Scientist: The target is N-(5'-phosphoribosyl)anthranilate isomerase from Alphaproteobacteria.

Target sequence: MRVRVKICCIRSREEASMAVAAGADALGLVGPMPSGPGTIAVAEAAAIAASIPPPVAAVFLSAATELPVLEAQLARVRPAAVQLVATCTPSLRAALKRTFPGLRIIQVLHVTGPESLDEAEKACRNSDALLLDSGRPGEDPPRLGGTGEPHDWRIARRIRDRVSLPVFLAGGLRPENVAAAIAAVRPFAVDVCSGVRRDGGLDRHRLCAFLAAAGDAPPA

Starting nanobody, numbered sequentially along the chain: QVQLQESGGGLVQAGGSLRLSCAASGSISNIKAMDWDRQAPGKQRELVATIFRNGGTFYADSVKGRFTISRDNAKNTVYLQMNSLKPEDTAVYYCNALAFLRGGRFKDYWGQGTQVTVSS

A model of the two together, with the target as the first chain:
Amino acid sequence: MRVRVKICCIRSREEASMAVAAGADALGLVGPMPSGPGTIAVAEAAAIAASIPPPVAAVFLSAATELPVLEAQLARVRPAAVQLVATCTPSLRAALKRTFPGLRIIQVLHVTGPESLDEAEKACRNSDALLLDSGRPGEDPPRLGGTGEPHDWRIARRIRDRVSLPVFLAGGLRPENVAAAIAAVRPFAVDVCSGVRRDGGLDRHRLCAFLAAAGDAPPA
Amino acid sequence: QVQLQESGGGLVQAGGSLRLSCAASGSISNIKAMDWDRQAPGKQRELVATIFRNGGTFYADSVKGRFTISRDNAKNTVYLQMNSLKPEDTAVYYCNALAFLRGGRFKDYWGQGTQVTVSS
């Protein structure tokens, strides 16, 4: 089955248009948060989301953990899905679904080690998908001896095998490694931000290369 | 190996139109996208329009609604129809083809460039 591709950190209608034209399945719109690439104001995320055609999913990323804040953001953006960047309780996710019955919820799980398997099972409750961030945030990848490479993907594969929800694989993906990541993890989808950017902007060549490499990976 | 041959540049008055062509030859079955880029004097090269193998098209905001990229698969040629030209469209226009090689590798090929000059 074809692996889906989410292009994250979309910061303008122009970038959204390029990603859609290239064949992305979902676009990530990063709301306000203390750090991270590609953050945009809620009003701008709403404008971009409205410009995305129906077959392509607008995914709003939020770091908020308070229900009233999330509800205000989601009422404004009206995305197809919310990607919850912070760990959230199943009751919070259930409350979001009650307020927005058509909303899909992607819960982020940072993969740190074997304990992430138990965390994945909790993260599945009242979620529609998991997004596994298998990169090592805050560390220097070149010195880490295989981190962000096959070792990190082994745990992601175990999570994918354990849970029944669709799994998005994220963290350090780029055209040069995404086929290997798909082979190792067999995810429902892959997610990329910096791997398709150059000089801070979405790069058409890297974007096209990423989509082609993901599409050429052997099917599951 | 891909070769690109550009044509159609020239001098035109503001408000006028030009049509650029870029014919691709060689190992063209691996081409996944073709672009037009431009570089004005003293500026960096910028993307103008892209046509992807899937038929999707992208336009920079500065040309959206005025320029149209299209492809003739029988001739392996990509066109840029430029309407309502403005002096700020003056630049050297370059054709680019992004080709995929085996093993997930890729290479892009560039044409020699063609001058477009829009006089007021």

All structures and effects on binding discussed here are computed, not measured.

Summarise the predicted effect of F100I in the binder's CDR3, where the phenylalanine rests against target A212.

Colleague: Enhanced binding is predicted, so F100I is kept. The isoleucine contacts target C208 and A209 as well as A212, suggesting that a branched aliphatic group suits this helix of small side chains. Target H205 gains a hydrogen bond from binder D108 while losing those from D35 and N96.

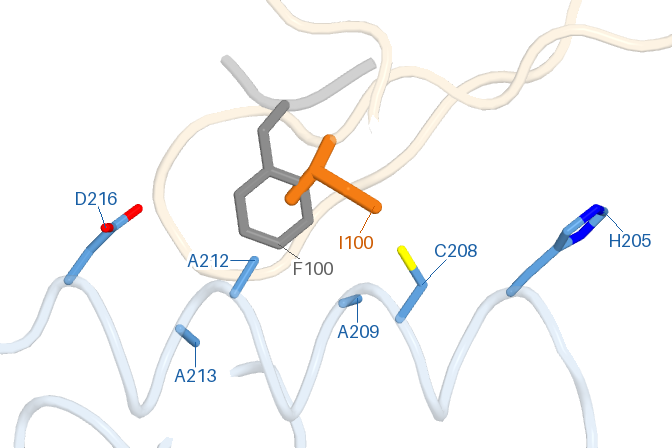
F100I near target C208, A209 and A212, with the old side chain gray, the new one orange and target residues blue. These views use one predicted model apiece and draw its polar contacts as dashes; a bond that most other predictions lack is treated as absent in the text.

Scientist: Binder G56 in CDR2 only grazes target A21, while D108 in CDR3 packs against and hydrogen-bonds to target H205. Does combining G56E and D108T sacrifice binding strength?

Colleague: Yes, predicted strength falls, and both are dropped. E56 packs against A21 and T108 against H205, but position 108 loses its hydrogen bond, as does binder N54 to the A21 backbone. Replacing the flexible glycine may disturb CDR2, though either swap could be responsible.

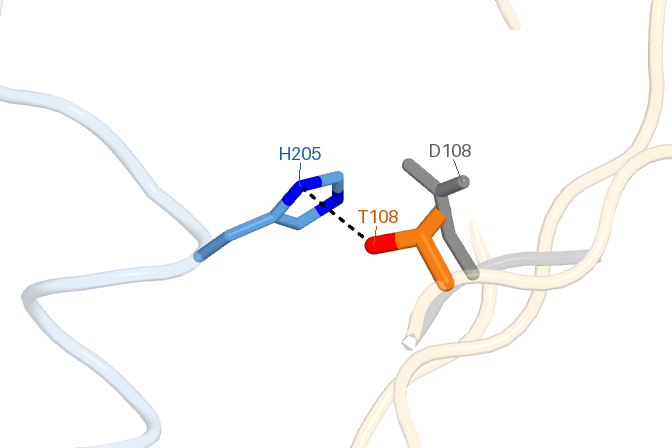
D108T beside target H205.

Scientist: Binder L98 in CDR3 lies against target H205 and C208. If you tried L98F, what would you anticipate?

Colleague: Essentially no change in predicted binding, so leucine stays. The ring also reaches target A209, and binder D35 and N96 regain hydrogen bonds to H205. However, binder I100 loses contact with C208, and F106 and D108 stop packing against H205. The gains and losses appear to cancel.

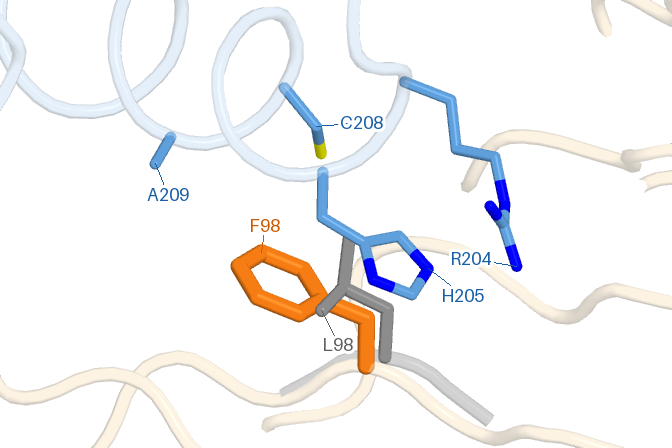
L98F near target R204, H205, C208 and A209.

Scientist: Summarise the consequence of G56L with G103D. Binder G56 skims target A21, and G103 in CDR3 skims target P175 and E176.

Colleague: Greatly reduced binding is predicted, and neither is kept. The variant has no reliable modelled pose, so there are no new contacts to interpret. The loops may need their glycines, or the aspartate may be repelled by E176.

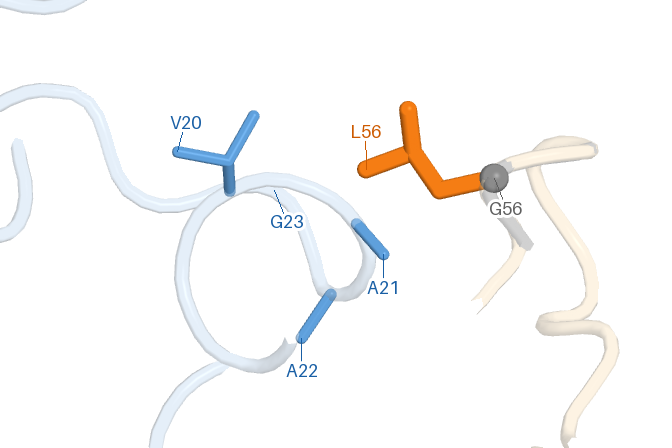
G56L near target A21, A22 and G23, with the variant laid onto the earlier design's pose.

Scientist: In the binder's CDR2, T50 is marginally in touch with target R204, and F58 covers target E14, S17 and M18. Do T50S and F58Y together cost binding strength?

Colleague: Yes, a great deal in the prediction, so both are discarded. Y58 retains the packing and adds a hydrogen bond to E14, while S50 remains marginal. Binder L47 loses contact with R204, and K32 with target C208. The contacts don't readily explain so large a drop, and neither swap can be singled out.

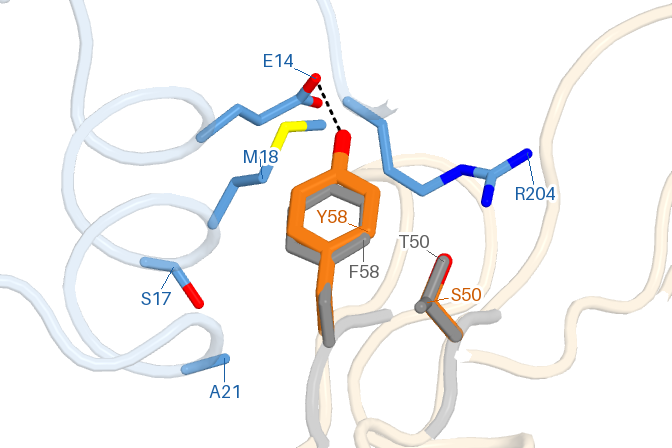
F58Y and T50S near target E14, S17, M18 and R204.

Scientist: What would you anticipate from N96Y with L98I in CDR3? Binder N96 just brushes target R204 and H205, and L98 contacts H205 and C208.

Colleague: A predicted decline, so we keep neither. Y96 packs against H205 and hydrogen-bonds to it, and I98 trades C208 for R204. Binder D108 loses both its packing and its hydrogen bond with H205, so the tyrosine may simply displace an existing partner.

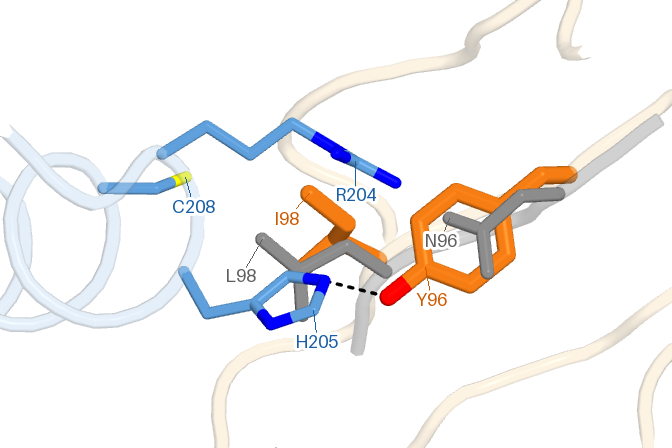
L98I and N96Y around target R204, H205 and C208.

Scientist: Summarise the effect of F58M with N96W. The binder's F58 sits on target E14, S17 and M18, with N96 at the edge of R204 and H205.

Colleague: Binding is predicted to be much weaker, and the pair is dropped. No dependable pose emerges. Methionine gives up the flat ring, and tryptophan may be too bulky near H205, but both explanations are conjecture.

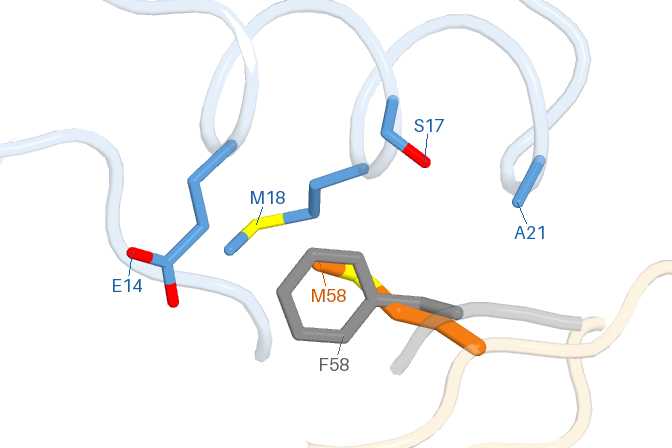
F58M near target E14, S17, M18 and A21.

Scientist: Binder F106 in CDR3 now leans on target H205 and R206. Does F106M sacrifice strength?

Colleague: Yes, the predicted loss is large, and phenylalanine stays. Methionine keeps H205 but exchanges R206 for target A209. Binder I100 also loses C208, and D108 stops packing against H205. Aromatic faces pair well with histidine and arginine, which may be what a flexible chain cannot reproduce.

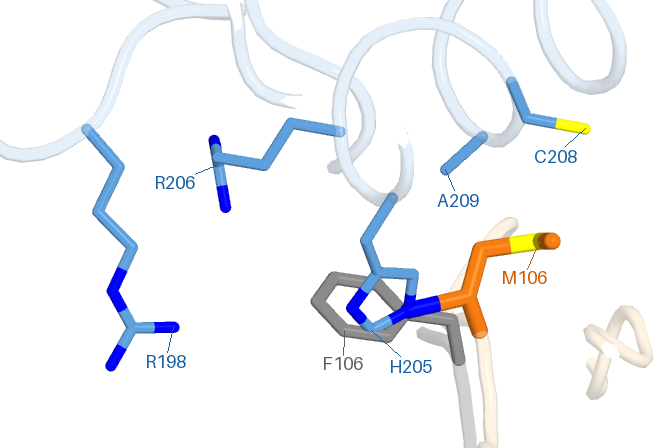
F106M near target H205, R206 and A209.

Scientist: What would you expect from F58L with F106L? Those binder rings contact target E14, S17 and M18, and target H205 and R206, respectively.

Colleague: A steep predicted decline, with no trustworthy pose, so both rings stay. Hydrophobic character alone seems insufficient at one or both sites. This fits the F106M result, although F58L could contribute too.

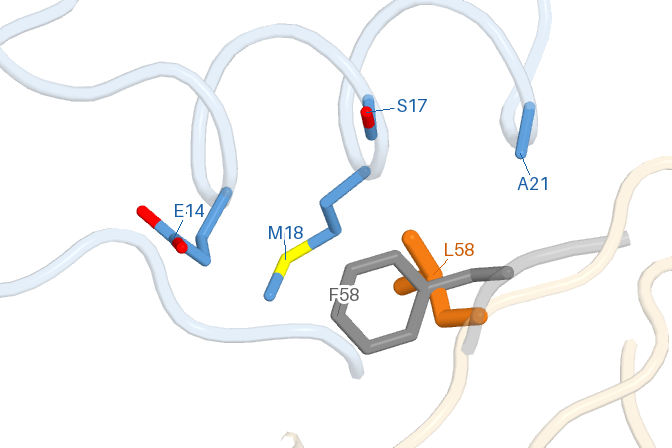
F58L near target E14, S17, M18 and A21.

Scientist: Summarise the consequence of K32N in the binder's CDR1, where lysine packs against target C208.

Colleague: Enhanced binding is predicted, and K32N joins F100I in the best design so far. Asparagine still touches C208, while binder D108 loses its hydrogen bond to target H205. The contacts don't explain the gain. Perhaps a short, neutral side chain is easier to accommodate beside this arginine-bearing helix.

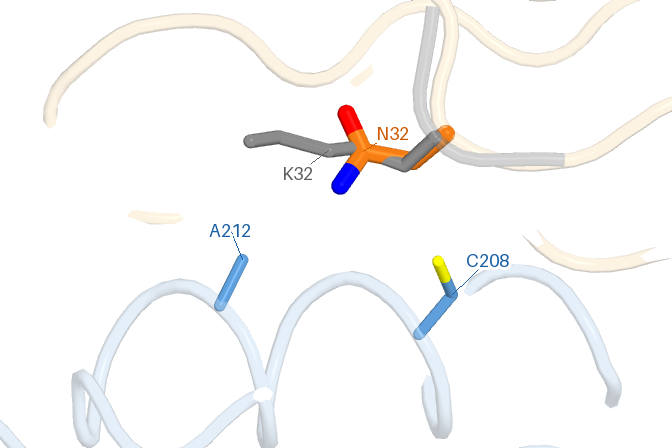
K32N near target C208 and A212.

Scientist: Binder D108 now only packs against target H205. Does D108V give up strength?

Colleague: No, predicted strength improves, and the swap is carried forward. Valine still contacts H205, while binder F106 gains target A209 and I100 loses C208. A nonpolar group plausibly packs there more cheaply than a carboxylate with no hydrogen bond to the target. The similarly shaped threonine is polar and came with G56E, so it isn't a clean comparison.

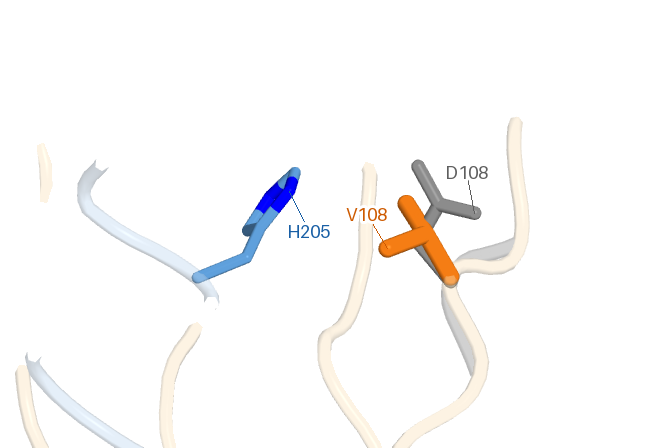
D108V beside target H205.

Scientist: Binder A33 in CDR1 hardly reaches target C208, and L98 contacts H205 and C208. What would you anticipate from A33F with L98F?

Colleague: Essentially no predicted change, so neither is adopted. F33 packs against target R204, H205 and C208, and F98 keeps leucine's partners. Meanwhile binder I100 trades target A212 for C208, F52 trades C208 for M18, and F106 loses H205. Two new rings on the same patch may crowd their neighbours enough to offset any gain.

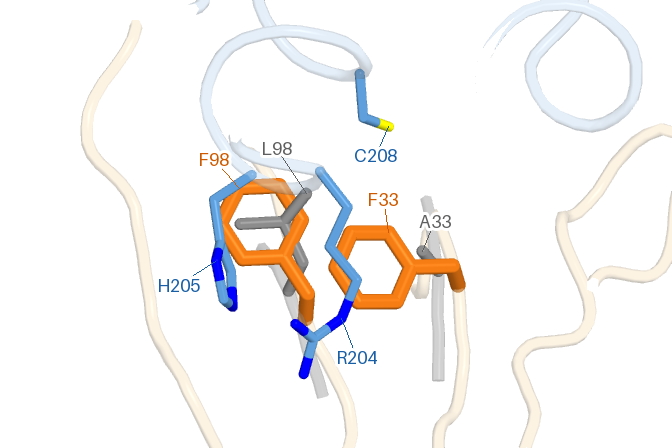
L98F and A33F around target R204, H205 and C208.

Scientist: Summarise the effect of N54D. This binder CDR2 asparagine hydrogen-bonds to the backbone of target A21 and A22.

Colleague: Reduced binding is predicted, so asparagine stays. Aspartate loses both bonds and only grazes A21. The likely reason is that asparagine's amide can donate hydrogen bonds to backbone carbonyls, whereas a charged carboxylate cannot.

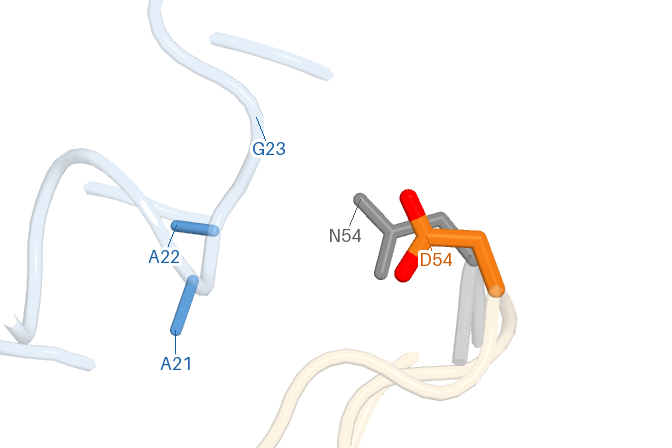
N54D near target A21, A22 and G23.

Scientist: Nearby, binder F52 bridges target A21, A22 and C208. Does F52Y sacrifice strength?

Colleague: Yes, predicted strength falls sharply, and the swap is dropped. Tyrosine touches the same residues, but binder N54 loses both backbone hydrogen bonds. The added hydroxyl probably fits poorly in this nonpolar spot and nudges the loop out of position.

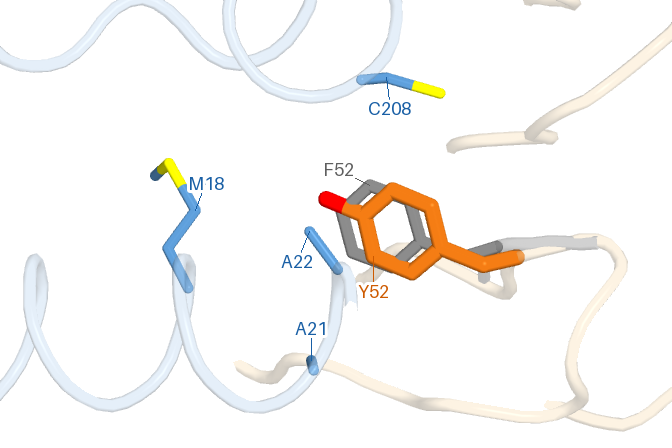
F52Y near target M18, A21, A22 and C208.

Scientist: What would you anticipate from A33F with T57L? Binder A33 has only a glancing contact with target C208, as does T57 in CDR2 with target A21.

Colleague: A predicted improvement, and both enter the best design so far. F33 packs against target R204 and C208, while L57 stays peripheral. Binder N96 gains a hydrogen bond to R204, L98 loses C208, and framework K64 comes near the like-charged target R13. The ring may fill space better beside L98 than beside F98, but T57L could matter too, so the credit belongs to the pair.

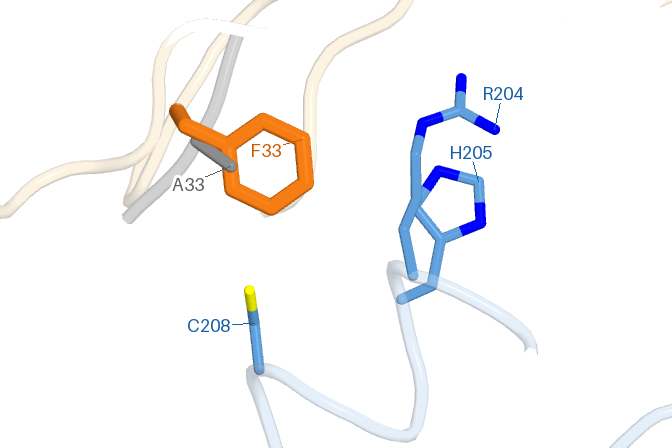
A33F near target R204, H205 and C208.

Scientist: Summarise the consequence of F33Y, with that binder ring now against target R204 and C208.

Colleague: Reduced binding is predicted, so phenylalanine stays. Tyrosine keeps that packing, extends it to target H205 and hydrogen-bonds to both R204 and H205. Binder K64 also moves away from target R13. These contacts look favorable and don't explain the loss, though the new bonds may not repay the cost of stripping water from the hydroxyl.

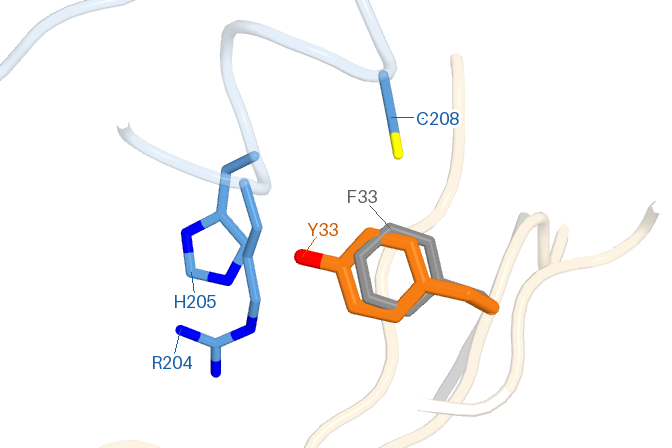
F33Y near target R204, H205 and C208.

Scientist: Which design is best overall?

Colleague: The one carrying K32N, A33F, T57L, F100I and D108V. Its predicted binding is far better than the starting nanobody's, and its interface is modelled with confidence.

Final sequence: QVQLQESGGGLVQAGGSLRLSCAASGSISNINFMDWDRQAPGKQRELVATIFRNGGLFYADSVKGRFTISRDNAKNTVYLQMNSLKPEDTAVYYCNALAILRGGRFKVYWGQGTQVTVSS

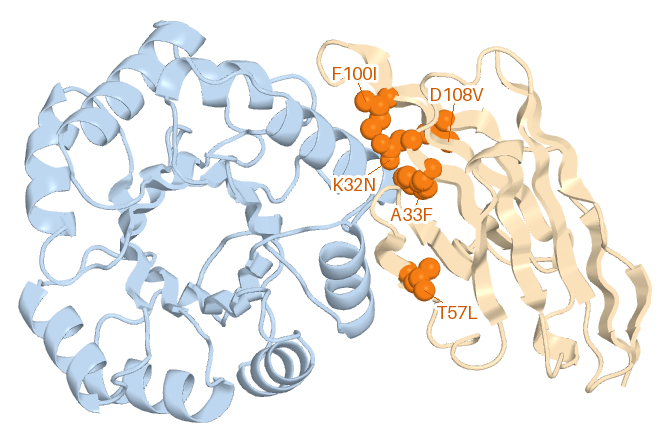
The whole final complex, with the target pale blue, the binder pale orange and side chains that differ from the start as orange spheres.

Scientist: So what does this target want from a binder?

Colleague: The predictions favor a largely nonpolar surface spanning two target helices, held by a few polar anchors. On one helix, binder F58 covers target E14, S17 and M18, and N54 hydrogen-bonds to the backbone of A21 and A22. Binder F52 reaches from those alanines to C208 on the other.

Along that second helix, the models favor phenylalanine at binder 33 against target R204 and C208, and at binder 106 against H205, R206 and A209. Branched aliphatics suit binder 100 by target A212 and binder 108 by H205, and neutral asparagine is preferred to lysine at binder 32. Binder 98 tolerates leucine or phenylalanine. Binder D35 and D37 form salt bridges with target R204, though neither was varied.

The predictions argue against tyrosine at binder 33 or 52, aspartate at 54 and methionine at 106. Replacing binder F58 or the glycines at 56 and 103, or enlarging N96, also fares poorly, but only paired swaps support those warnings. Above all, an added hydrogen bond is no guarantee of better predicted binding here, and preserving the fit of neighbouring residues seems to matter more.